The target is GTP cyclohydrolase 1 feedback regulatory protein from Aculeata, and the binder is a 64-residue minibinder.

Target sequence: MQRSESEKQMEKTAKSDCHIDTMTEPANTIPEKWANVAASESYYYVGVKASPYATESAVFGLSSDETMALTKRFESTVSPVVNGVMIKGPPFSVINALAELGYRVISNTGETEILWTLQREV

Starting binder sequence: PIYVKFRQYIKKGLFLVEVDGYFYVVRADITEDEFKRAIKGMDYYELVEYGRENGWEVRDIFNY

This is the structural model for those sequences.
């Protein structure tokens, strides 16, 4: 009989290393509590404001990655407006690009200039 | 080396990636976690070639 007394207590060491980065980081207390509440339904909102016939549109609420994608597509420089960016594109072209990022128009309001509110799931 | 970076989950099977300042939407019928693992270490050429072999679509809709 070999003395292989269950040599295996040490696999724990390797598994510990593997577990070091299991979801613990995203579970930083506050964010985990926030994430658990958001599991009921999470949405992200952006706005597009322009006259329907404008050649430029103000866009509000984009993330950094979304801003870079839109400014790249429309050859826009990051031009800050209050809480937003100016995109060199007519509003429906911008809205269609946002649809490729998962956004849908859920409401609009205005007269000579329209504000479209768009929503995506997160 | 200029690797593909995962940027955003859009919806099931659609992902936003970035390579060297260029943005692409990738349609791949897999989970977000599987997609992130699959693209790890790829450059743009590898992404397109792997996508062609695996039925992915790499859409160049945010670049000129």
């Amino acid at each position: 009989m070999q003395r292989s007394e269950s040599e295996k207590q040490m696999e724990k060491t390797a598994k510990s290393d593997c577990h070091i980065d299991t979801m613990t980081e995203p579970a930083n207390t506050i964010p985990e509590k926030w994430a658990n509440v958001a599991a009921s339904e999470s949405y992200y909102y952006v706005g597009v404001k322009a006259s329907p016939y404008a050649t430029e549109s103000a866009v509000f609420g984009l993330s950094s990655d979304e801003t870079m994608a839109l400014t790249k597509r429309f050859e826009s420089t990051v031009s800050p407006v209050v809480n937003g960016v100016m995109i060199k594109g007519p509003p429906f072209s911008v809205i269609n690009a946002l649809a490729e990022l998962g956004y849908r128009v859920i409401s609009n309001t205005g007269e000579t200039e329209i504000l479209w509110t768009l929503q995506r799931e997160v | 080396p200029i690797y593909v970076k995962f940027r955003q989950y859009i919806k099931k099977g659609l992902f936003l990636v970035e390579v060297d300042g260029y943005f692409y939407v990738v349609r791949a019928d897999i989970t977000e976690d599987e997609f992130k693992r699959a693209i790890k270490g790829m450059d743009y050429y590898e992404l397109v070639e792997y996508g062609r072999e695996n039925g992915w679509e790499v859409r160049d809709i945010f670049n000129y």

The site on the target is mostly helical. One stretch presents Asp65, Glu66, Met68, Ala69, Leu70, Lys72 and Arg73, and another presents Ala97, Glu100 and Leu101. Strand residues Arg120 and Glu121 and loop residues Ser63, Gly102 and Val122 complete the surface.

All structures and effects here are computed rather than measured, with each outcome resting on how a predictive model rates the interface. Each trial mutates the working design, the best so far, and is compared with it.

What does F23V do in the binder's third strand? The variant is predicted to bind far worse. Phe23 lies against the target's Met68 and Ala69, and with valine there the binder cannot be placed reliably. The shorter, branched side chain probably fails to reach the nonpolar patch that the ring covers.

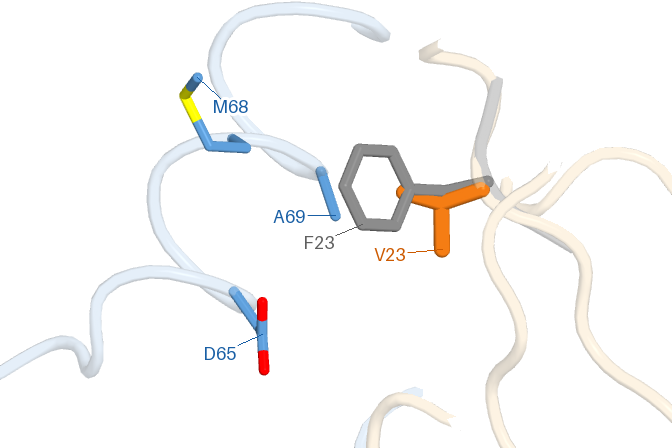
F23V is overlaid on the earlier pose, with the old side chain gray, the new one orange, and target Asp65, Met68 and Ala69 blue. In every panel, a dashed line is a polar contact in that particular model; some don't hold up in repeat predictions, and the text doesn't count them.

How does Q8Y, in the first strand, fare? It is predicted to bind worse. Gln8 rests against the target's Glu66 and hydrogen-bonds to it, whereas the tyrosine variant has no dependable pose. Tyrosine can also donate a hydrogen bond, but its rigid ring may hold the donor in an unsuitable place.

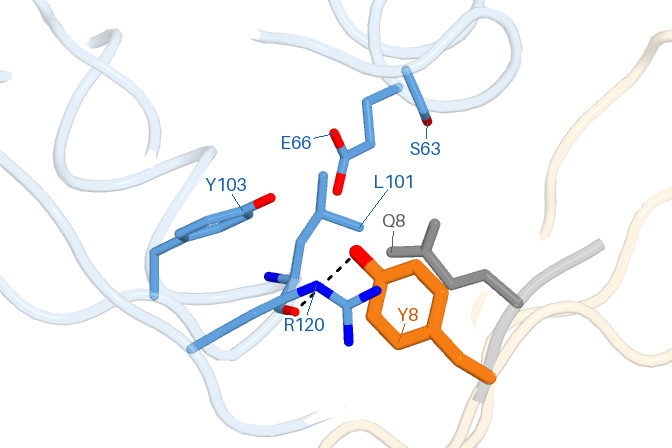
Q8Y is shown with target Ser63, Glu66, Leu101, Tyr103 and Arg120.

What follows from R52E, a charge reversal in the binder's second helix? Predicted binding is about the same, and Arg52 stays. The pose shifts, but neither arginine nor glutamate keeps a steady contact with the target, which likely explains why the charge matters little.

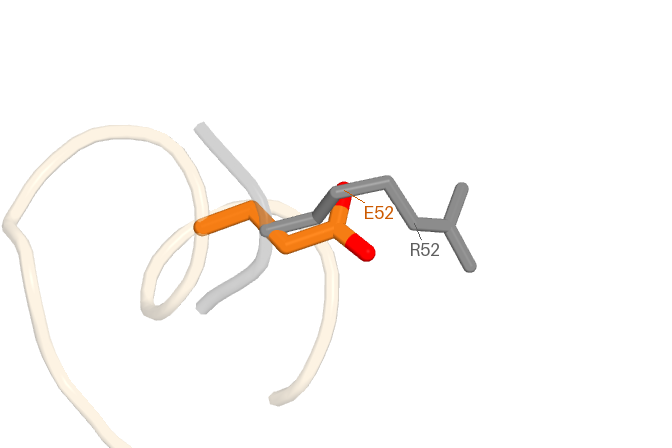
R52E is shown with no target residue close enough to draw.

What happens with N63I, in the loop at the binder's C-terminus? This design is predicted to bind worse. Asn63 only grazes the target's Lys72, and the isoleucine variant's placement is uncertain. So light a contact does not explain the loss, though a branched, nonpolar residue might alter the loop's shape.

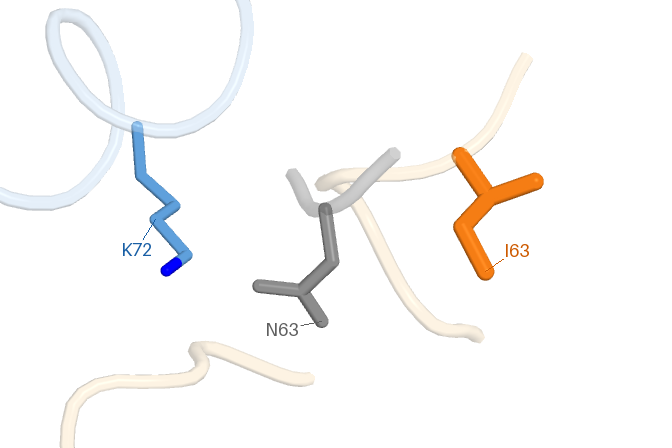
N63I is overlaid on the earlier pose beside target Lys72.

How does the third strand take F23D? The result is predicted to bind far worse, so the starting sequence remains the working design. A short, charged side chain replaces the ring on target Met68 and Ala69, and no reliable pose emerges. Together with the valine result, this suggests that the patch needs both bulk and nonpolar character.

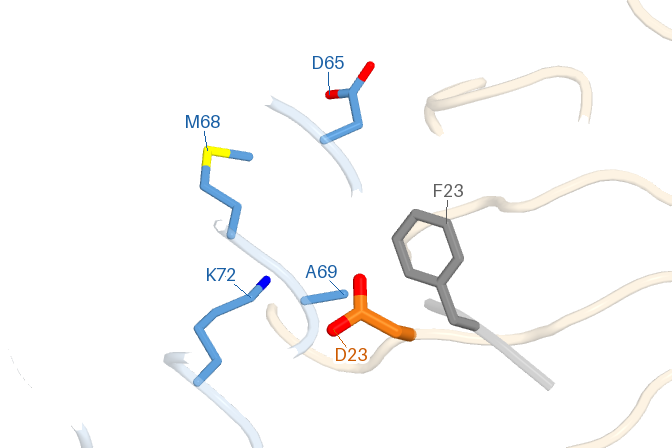
F23D is shown with target Asp65, Met68, Ala69 and Lys72.

What is the effect of R7K in the first strand? The two versions are predicted to bind about equally, and arginine is retained. Lysine, like arginine, lies against the target's Asp65 and forms a salt bridge with it. A long, positive side chain of either kind appears sufficient.

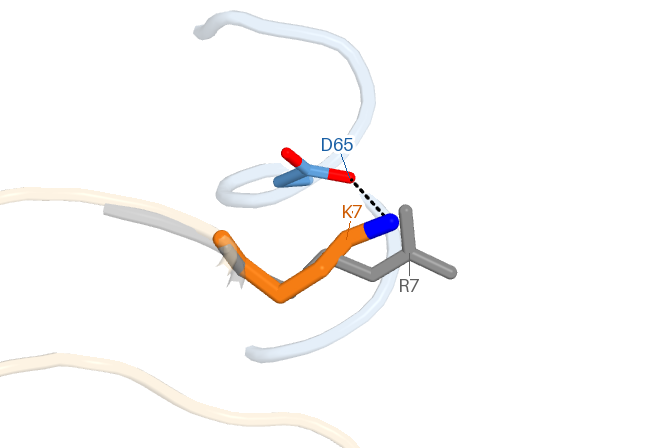
R7K is shown beside target Asp65.

What comes of I10L, which moves a side-chain branch in the first strand? The variant is predicted to bind better and becomes the working design. Leu10 keeps isoleucine's contact with target Leu101 and adds a backbone hydrogen bond to target Arg120. As the pose shifts, the binder's Leu16 moves from target Leu101 to Asp65, and its Phe62 gains target Leu70 and Ala97. Branching farther from the backbone may let the strand settle closer to the target.

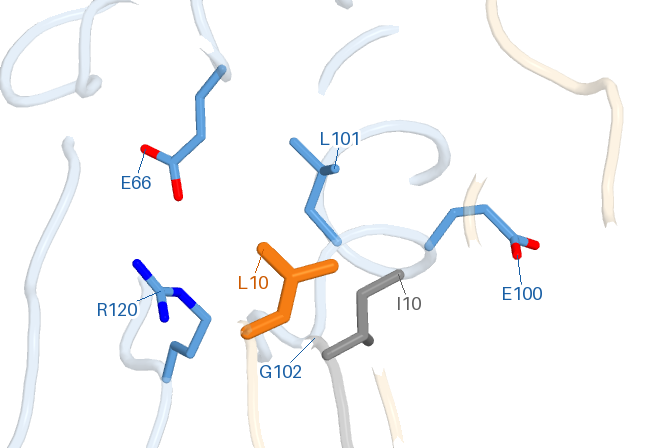
I10L is shown with target Glu66, Glu100, Leu101, Gly102 and Arg120.

How does V25I, in the third strand, compare? It is predicted to bind far worse and is dropped. Val25 just brushes the target's Glu100 and Leu101, while isoleucine presses against Glu100. The pose shifts, separating binder Tyr22 from target Lys72 and binder Phe62 from target Leu70. The extra carbon may act as a wedge, making one contact at the expense of others.

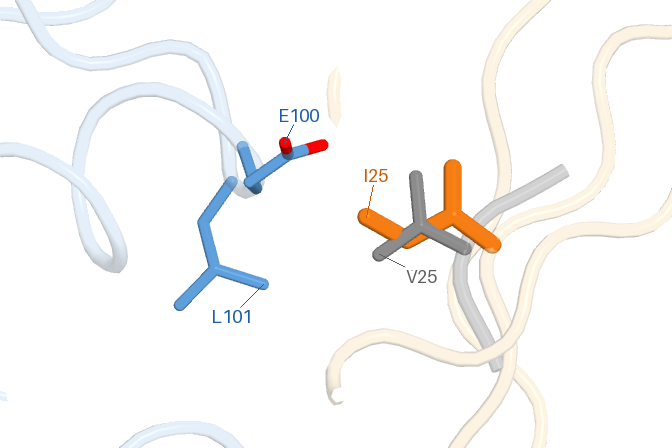
V25I is shown with target Glu100 and Leu101.

What does K11F do in the first strand? The design is predicted to bind far worse, so Lys11 stays. Lysine makes only glancing contact with target Gly102 and Glu121, and phenylalanine lies against both in a shifted pose. A plausible cost is that the ring covers an acidic group while removing a positive charge that complemented it.

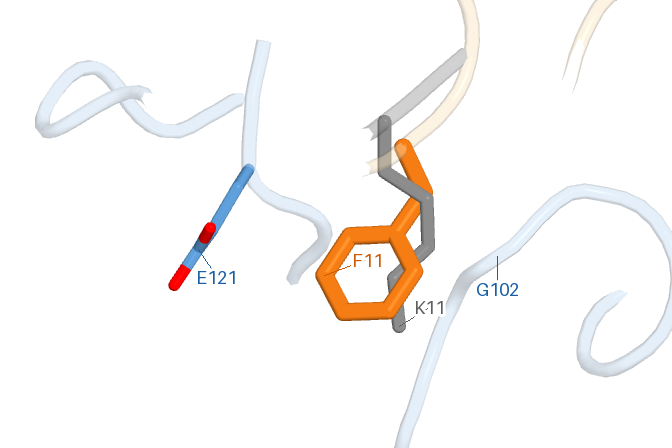
K11F is shown with target Gly102 and Glu121, the old binder overlaid on the new pose.

How does Y9R, in the same strand, turn out? It is predicted to bind better and joins I10L in the working design. Tyr9 rests on target Val122 and makes a backbone hydrogen bond to target Arg120, whereas Arg9 hydrogen-bonds to the backbone of Val122. That valine ends the target chain, where a flexible, positive side chain may be a good match.

The pose also shifts. Binder Lys11, Leu16 and Phe62 gain contact with target Arg120, Ala69 and Lys72, respectively. Binder Gln8 loses its hydrogen bond to target Glu66, and binder Ile61 and Phe62 leave target Glu100 and Ala69, respectively. The gain is therefore hard to assign to any single contact.

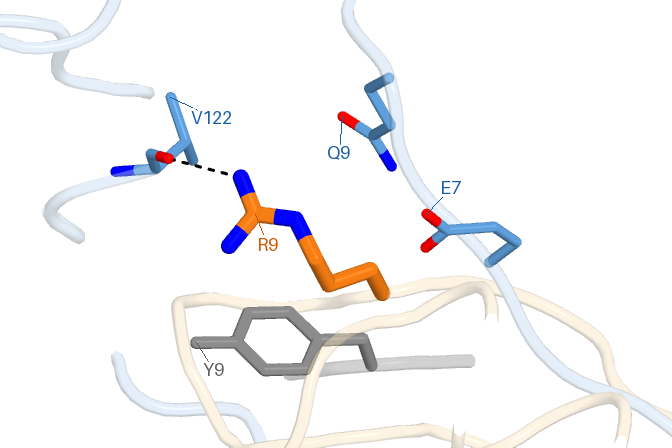
Y9R is shown with target Glu7, Gln9 and Val122.

What about Y3W, in the loop near the binder's N-terminus? Predicted binding is essentially unchanged, and Tyr3 stays. Although the pose moves, neither ring holds a lasting contact with the target, so the larger one seems to have little to act on.

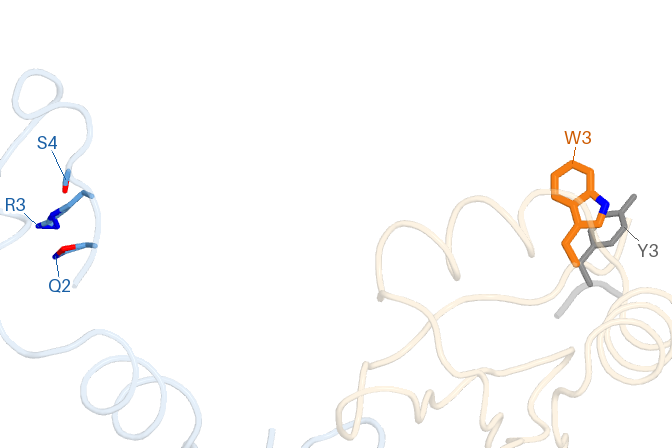
Y3W is shown with target Gln2, Arg3 and Ser4.

What happens when the binder's C-terminal loop takes I61F? The variant is predicted to bind far better, and the mutation is carried forward. Ile61 offers only a backbone hydrogen bond to target Arg73. Phe61 nestles among the target's Ala69, Leu70, Arg73, Ala97, Glu100 and Leu101, spanning both helical stretches. The flat ring probably fills a hollow lined by nonpolar residues and the carbon stems of charged ones.

In the shifted pose, binder Asn63 hydrogen-bonds to both the backbone and the side chain of target Arg73. Binder Phe62 and Tyr64 let go of that arginine, and Phe62 also leaves target Lys72.

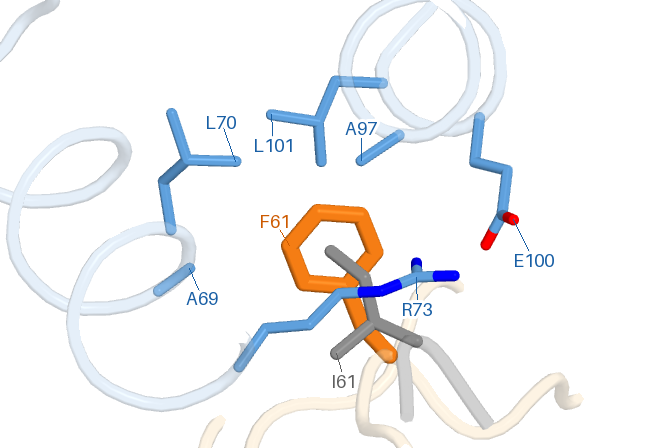
I61F is shown with target Ala69, Leu70, Arg73, Ala97, Glu100 and Leu101.

How does L10M fare in the first strand? It is predicted to bind about as well, and leucine is kept. Methionine preserves the packing with target Leu101 and Arg120 and the backbone hydrogen bond to Arg120, and also reaches target Glu66. Binder Gln8 regains Glu66 and binder Leu14 meets Leu101, while binder Lys11 loses Arg120. Unlike isoleucine, neither leucine nor methionine branches next to the backbone, which may be what counts here.

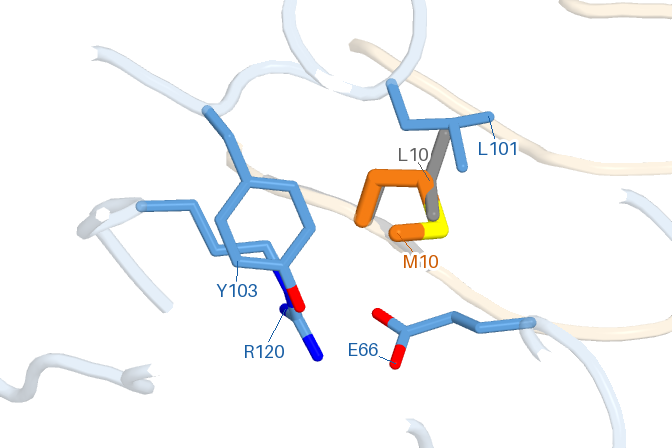
L10M is shown with target Glu66, Leu101, Tyr103 and Arg120, the old binder overlaid on the new pose.

What does F61W do in the C-terminal loop? This variant is predicted to bind far worse, so Phe61 stays. Tryptophan touches the same target residues and adds a hydrogen bond to the backbone of target Ala69. Elsewhere, binder Leu10 and Lys11 lose their packing against target Arg120, and binder Tyr22 loses target Lys72. The larger ring may fit only by unseating other parts of the binder.

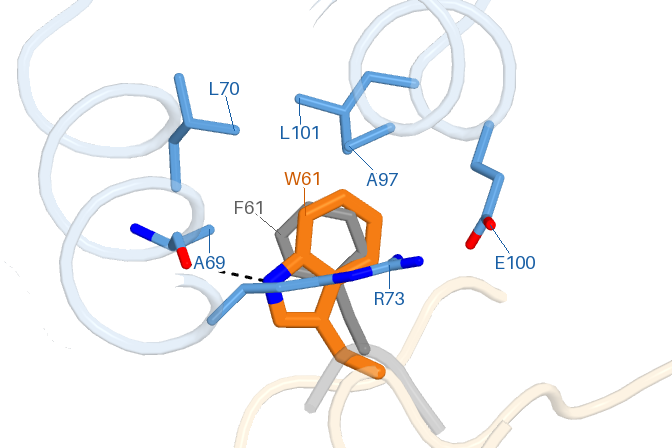
F61W is shown with target Ala69, Leu70, Arg73, Ala97, Glu100 and Leu101, the old binder overlaid on the new pose.

What is the effect of V25T in the third strand? Predicted binding holds level, and valine remains. Threonine has nearly the same shape and, like valine, only skims target Glu100 and Leu101. Set beside the isoleucine result, this suggests that size matters more than polarity here.

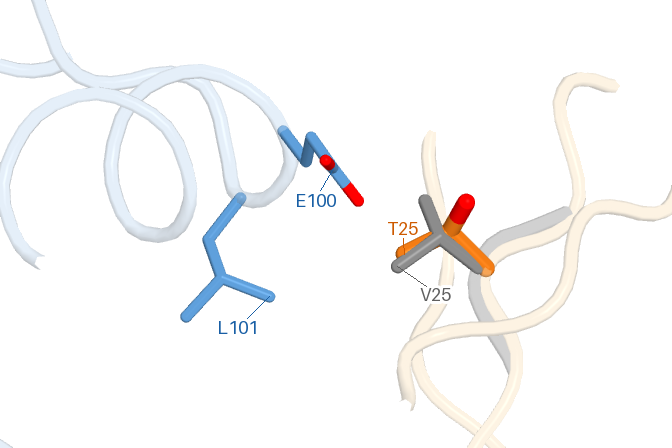
V25T is shown with target Glu100 and Leu101, the old binder overlaid on the new pose.

How does Y22W, in the same strand, compare? It is predicted to bind much as before, so Tyr22 stays. Both rings lie against the target's Lys72, and either presumably gives the lysine's carbon chain an adequate surface.

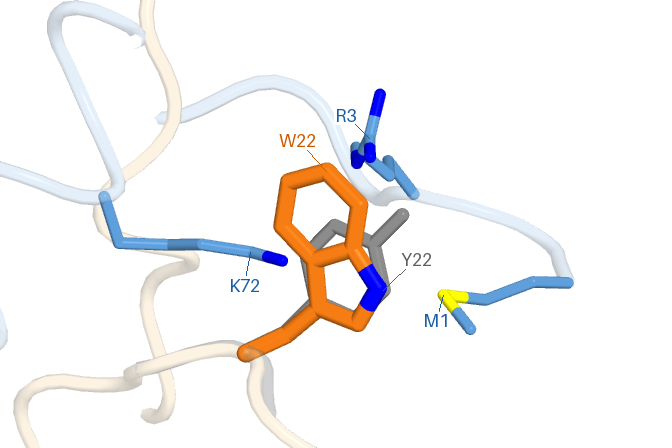
Y22W is shown with target Met1, Arg3 and Lys72, the old binder overlaid on the new pose.

The best design of the series carries Y9R+I10L+I61F. It is predicted to bind far better than the start, and its interface is modelled with confidence.

Final binder sequence: PIYVKFRQRLKKGLFLVEVDGYFYVVRADITEDEFKRAIKGMDYYELVEYGRENGWEVRDFFNY

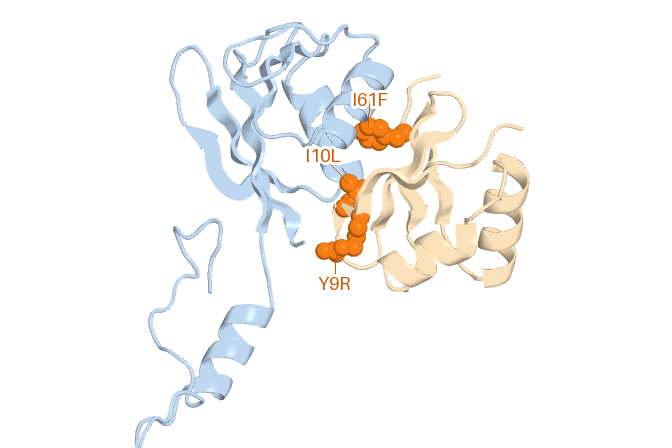
The final complex shows the target in pale blue, the binder in pale orange, and the side chains of Y9R+I10L+I61F as orange spheres.

For this target, the predictions favor a binder with phenylalanine at position 61, between the helical stretches, and at position 23, over target Met68, Ala69 and Lys72. They favor leucine or methionine at position 10, against target Leu101 and Arg120, and arginine over tyrosine at position 9. Binder Leu16 adds packing on target Asp65 and Ala69, and tyrosine or tryptophan at position 22 covers target Lys72.

Polar partners surround this packing. Arginine or lysine at binder position 7 pairs with target Asp65, and in the best design binder Lys11 forms a salt bridge with target Glu121, while binder Gln8 and Asn63 hydrogen-bond to target Ser63 and Arg73, respectively.

In the binder, the predictions disfavor small or acidic residues at position 23, aromatic rings at 8 and 11, and isoleucine at 63. They also disfavor extra bulk at 25 or a ring larger than phenylalanine at 61, where added local contact comes with lost packing elsewhere.